User: Which surface does this 88-residue minibinder cover on its target, a DUF1398 domain-containing protein from Streptomyces?

Target: MTPHIAVPALKAALERGASARPRAGGFPYLAEALRQAGTTLCTMTVPSGAMLYVTDAGPVAVQGDPLISGMTDVPPFDRTALLTALRADQAGETSFPEFVRGCWEAGVVRYDVDLTGRTCVYRGARGETYTESYPAVDLPPPPLESPTRPSPLTSRGPRTTTTP

Starting binder: SYKGLSEEENEEVAKKKLEEFNDLIAERAKISEDDKSEEKRKARKEIRKKVISKMDKILEEVEDNPLLLKIVTEEMWKIFFLLSNPEQ

Reply: It covers an arginine-bearing helix, neighbouring strands and nearby loops. Binder helix 2 faces target Leu83, Arg87 and Glu93. On helix 3, Glu74 pairs with target Arg118, while Trp77 and Phe81 reach the loop around target Gly25. All structures and outcomes here are computed predictions, with no binding measurements behind them.

User: Does p.Leu59Asp + p.Lys78Met in the binder tend to improve or spoil binding?

Reply: It is predicted to do neither, so the starting design stays. Leu59 only grazes the target, whereas Asp59 forms a salt bridge with target Arg87 and a hydrogen bond to Tyr130. Repulsion from target Glu132 may cancel those gains. Met78 rests against target Pro135, as lysine does.

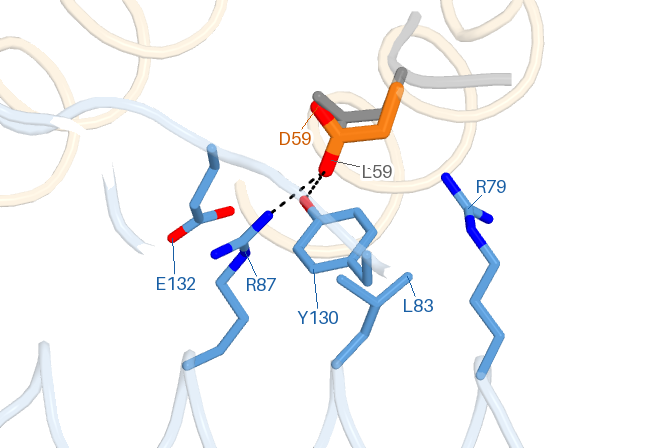
Binder p.Leu59Asp, old side chain gray and new orange, with target Arg87, Tyr130 and Glu132 in blue. In every panel, a dashed line is a polar contact in that particular model; the text counts only contacts that most of the models share.

User: Might p.Met55Trp + p.Glu74Phe make this a weaker binder?

Reply: Yes, far weaker in the prediction. Met55 lies against target Arg87, and Glu74 lies along target Ser133, Tyr134 and Pro135. The variant has no reliable placement; either bulky aromatic could crowd the interface.

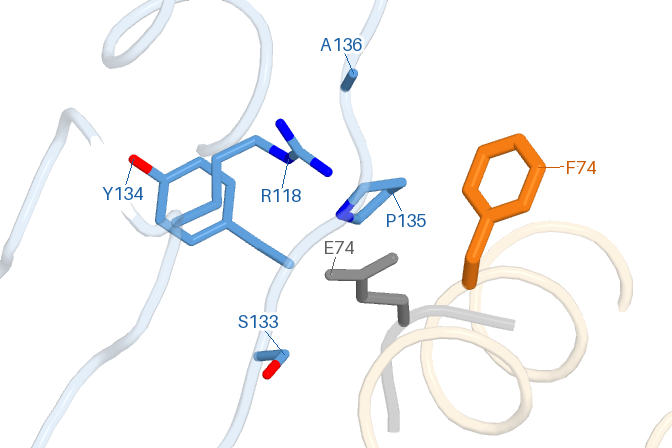
Binder p.Glu74Phe beside target Arg118, Tyr134 and Pro135.

User: Could you check whether p.Glu74Met + p.Gln88Asn gives the target a stronger partner?

Reply: No, a much weaker predicted partner, with no dependable pose. Gln88 has no lasting target contact, so suspicion falls on position 74, where methionine lacks glutamate's polar tip.

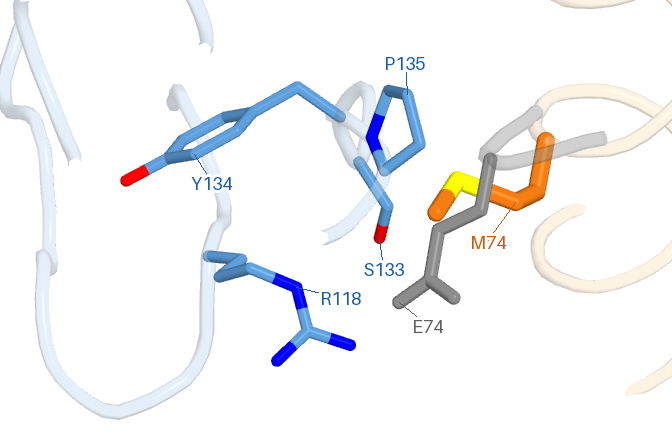
Binder p.Glu74Met beside target Arg118 and Ser133.

User: Is p.Arg48Gly + p.Leu59Glu + p.Glu74Asp likely to make the binder stickier?

Reply: No, it is expected to be far less sticky. Glycine removes Arg48's salt bridge to target Glu93 and may loosen helix 2. Glu59 could repel target Glu132, and Asp74 has a shorter reach. Without a trustworthy pose, these remain possibilities.

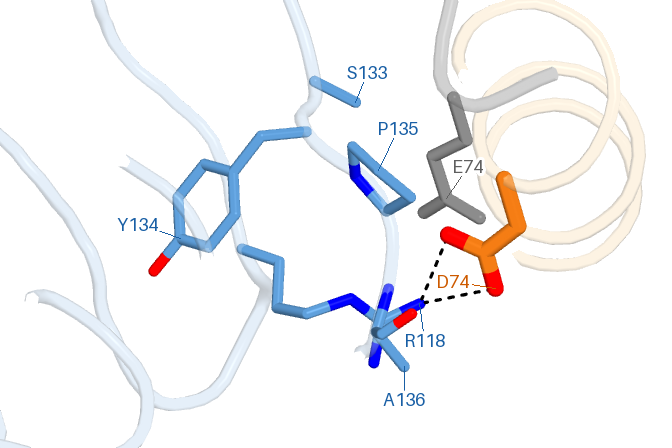
Binder p.Glu74Asp with target Arg118 and Ser133 through Ala136.

User: Would p.Glu74Asp + p.Phe80Val bind less well than the best design so far?

Reply: Yes, much less well as modelled, with no convincing placement. Aspartate keeps the negative charge, so charge alone may not suffice at 74. However, valine also removes the ring that Phe80 lays against target Arg87.

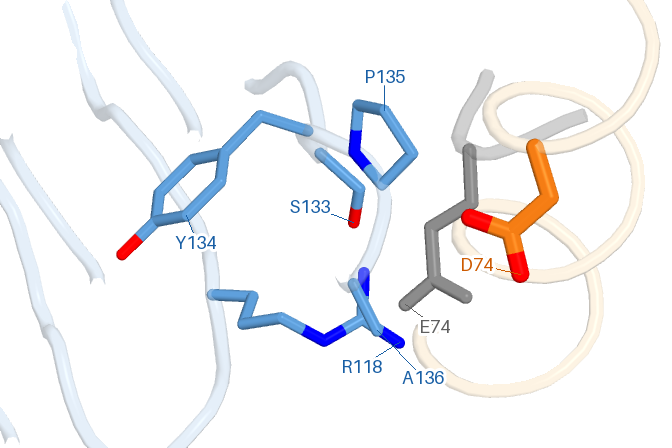
Binder p.Glu74Asp near target Arg118 and Tyr134.

User: With p.Phe81Ser + p.Asn85Gln, does the binder hold on any differently?

Reply: Yes, it is predicted to hold on better, and both mutations carry forward. Phe81 presses against target Pro22, Ala24 and Gly25, while serine only brushes that loop. Position 85 goes from a glancing contact to a backbone hydrogen bond with target Arg23. Binder Glu74 gains a backbone-to-backbone hydrogen bond with target Ser133, and Trp77 trades target Gly25 for Phe27 and Glu132. Less bulk at 81 may let helix 3 settle, though either mutation could be responsible.

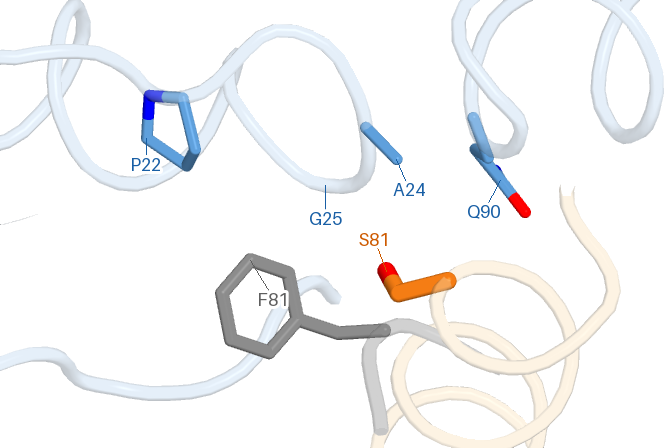
Binder p.Phe81Ser with target Pro22, Ala24, Gly25 and Gln90.

User: Does adding p.Leu59Asp + p.Ser81Pro + p.Ser84Ala improve or spoil binding?

Reply: It improves predicted binding, and this becomes the best design so far. Leu59 here touches target Leu83 and Tyr130; Asp59 keeps the first contact, hydrogen-bonds to the second and forms salt bridges with target Arg79 and Arg87. Pro81 sits against target Gly25, where its compact ring may suit the loop. Ala84 gives up serine's contact with target Ala91, and binder Lys70 loses its hydrogen bond to target Gly117. No mutation earns the credit alone.

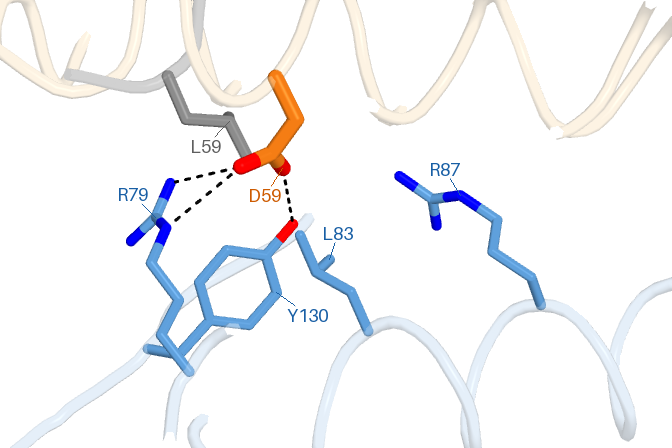
Binder p.Leu59Asp among target Arg79, Leu83, Arg87 and Tyr130.

User: I wonder whether p.Trp77Asn + p.Pro81His makes it a weaker binder.

Reply: Yes, the computed binding is far weaker, and the pose is uncertain. Trp77 spans target Gly25, Phe27, Pro28, Gln90, Tyr134 and Pro135, and hydrogen-bonds to the backbone of Ser133. Asparagine probably cannot fill that space, while histidine may crowd the loop.

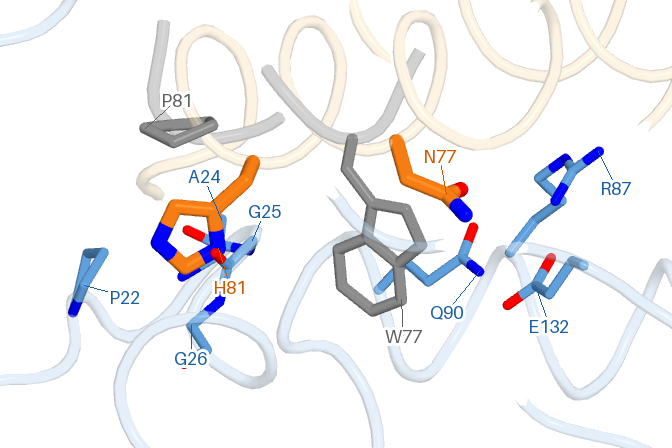
Binder p.Trp77Asn + p.Pro81His, overlaid on the earlier pose, with target Gly25, Gln90 and Glu132.

User: Does p.Met55Arg + p.Glu74Asp + p.Pro81Trp give the target a stronger partner?

Reply: No, a far weaker one is predicted. No reliable pose emerges, but each mutation has a plausible cost: Arg55 brings positive charge toward target Arg87, Asp74 shortens the reach to target Arg118, and Trp81 puts bulk beside target Gly25.

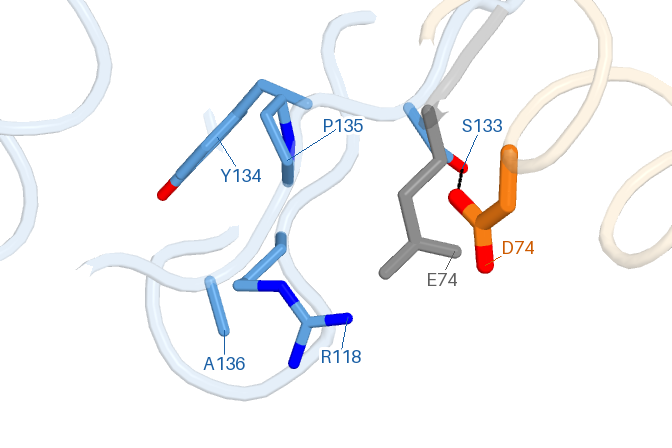
Binder p.Glu74Asp alongside target Arg118, Ser133 and Pro135.

User: Is p.Asp56Leu + p.Lys70Arg + p.Pro81Ile likely to make it stickier?

Reply: No, much less sticky by prediction, with no settled placement. Leucine cannot keep Asp56's salt bridge to target Arg87. Arg70 and Ile81 also reshape side chains that meet target Ser133 and Gly25, respectively, so the cause is unresolved.

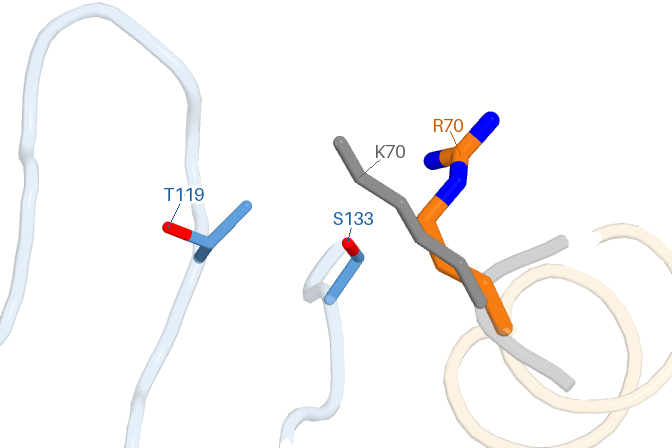
Binder p.Lys70Arg, overlaid on the earlier pose, with target Thr119 and Ser133.

User: Would p.Asp59Ile bind less well than the best design so far?

Reply: No, it is predicted to bind better, and it is kept. Isoleucine gives up aspartate's salt bridges and hydrogen bond for nonpolar contact with target Tyr130. Binder Asp56 now meets target Leu83, Leu69 meets target Thr131, and Lys70 regains its bond to target Gly117, although Trp77 loses target Gly25 and Pro28. Isoleucine may avoid the cost of partly burying a charge near target Glu132, which would also fit aspartate's lack of benefit in the first round.

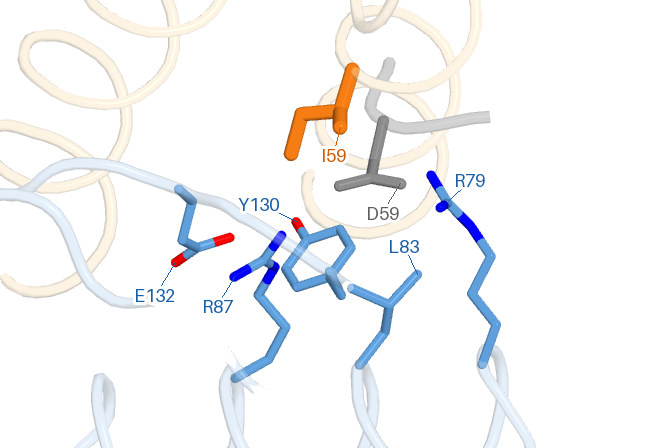
Binder p.Asp59Ile among target Arg79, Leu83, Arg87, Tyr130 and Glu132.

User: If we swap in p.Glu60Asp + p.Glu63Thr + p.Phe80Gln, does it hold on differently?

Reply: Not really; the modelled hold is about the same, and these mutations are set aside. Target Arg79 loses its salt bridge with binder Glu63 but gains Asp60 and Asp56, the latter leaving target Arg87. Gln80 keeps phenylalanine's contacts with target Arg87 and Gln90 and adds Ala91. The exchanges seem to balance.

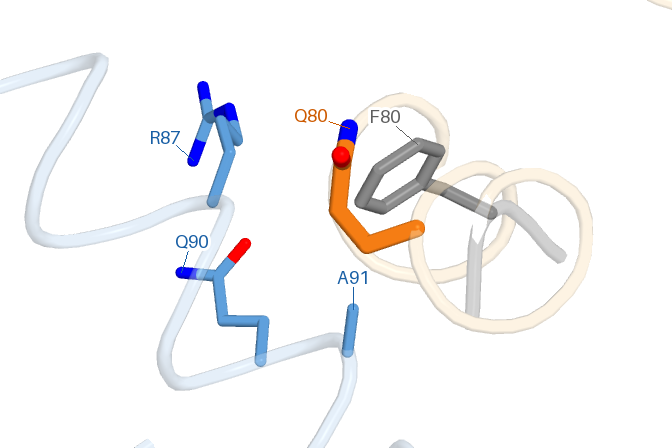
Binder p.Phe80Gln with target Arg87, Gln90 and Ala91.

User: Could you tell me whether p.Arg48Asn + p.Glu74Gln improves or spoils binding?

Reply: Neither, according to the prediction, so the pair is not adopted. The salt bridges to target Glu93 and Arg118 both disappear. Gln74 still lies along target Ser133 through Pro135 and hydrogen-bonds to the backbone of Tyr134. This suggests that length and a polar tip matter more at 74 than charge.

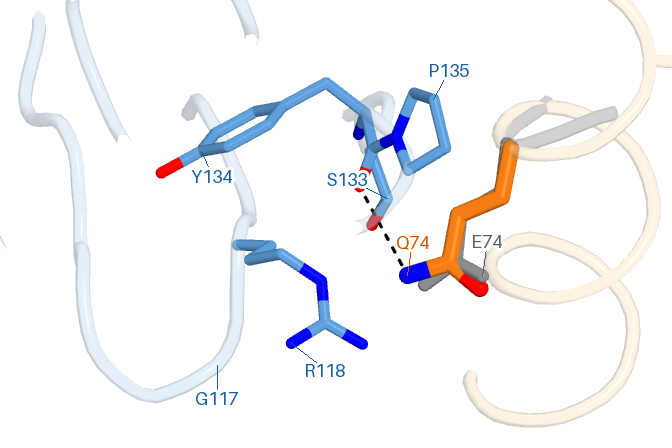
Binder p.Glu74Gln with target Arg118 and Ser133 through Pro135.

User: Does p.Glu74Leu + p.Trp77Phe + p.Ala84Ile make it a weaker binder?

Reply: Yes, far weaker as computed, without a credible pose. Leu74 has no polar tip, Phe77 offers a smaller ring to the site between target Phe27 and Tyr134, and Ile84 adds bulk beside target Ala91. Any of them could contribute.

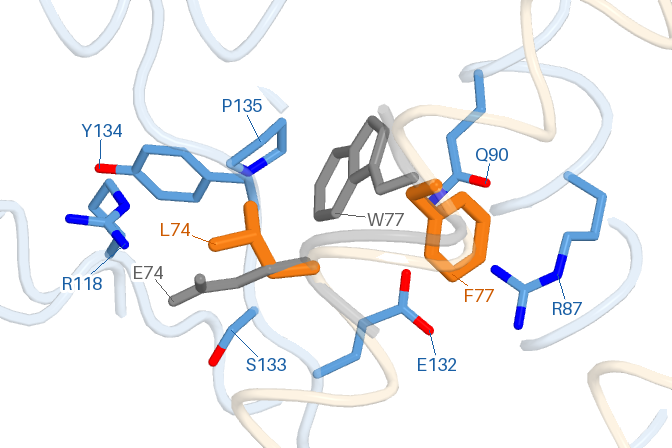
Binder p.Trp77Phe + p.Glu74Leu, overlaid on the earlier pose, with target Gln90, Arg118 and Tyr134.

User: Could you check whether p.Arg48Met gives the target a stronger partner?

Reply: No, the predicted partner is equivalent, so Arg48 stays. Methionine loses the salt bridge to target Glu93 and makes no lasting contact in its place, suggesting that this bridge contributes little.

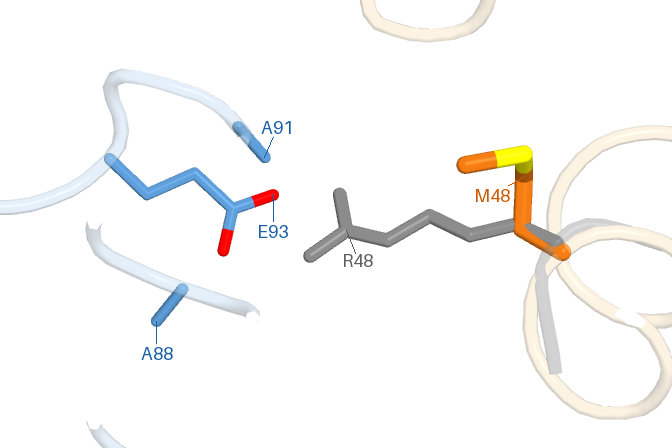
Binder p.Arg48Met with target Ala88, Ala91 and Glu93.

User: Which design comes out best, and what does this target want?

Reply: The best carries p.Leu59Ile + p.Phe81Pro + p.Ser84Ala + p.Asn85Gln. It has a confidently modelled interface and is predicted to bind far better than the start.

Final binder: SYKGLSEEENEEVAKKKLEEFNDLIAERAKISEDDKSEEKRKARKEIRKKVISKMDKIIEEVEDNPLLLKIVTEEMWKIFPLLAQPEQ

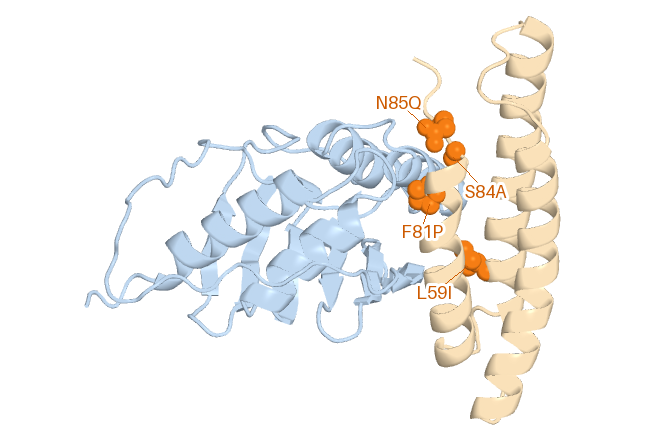
The final complex, target pale blue and binder pale orange, with side chains that differ from the start as orange spheres.

The predictions favor a core on binder helix 3: a broad tryptophan ring at 77, and glutamate or glutamine at 74, along target Ser133 through Pro135. They prefer isoleucine to aspartate at 59, against target Tyr130. Compact residues at 81 and 84 and glutamine at 85 accompany gains, though none is tested alone. The best design also keeps acidic side chains facing target Arg79 and Arg87, while binder positions 48 and 80 tolerate some change.

They disfavor shorter or nonpolar residues at 74, smaller ones at 77, and bulky ones at 55 or 81, with the caution that each warning rests on combined mutations. Side-chain fit appears to count for more here than extra salt bridges.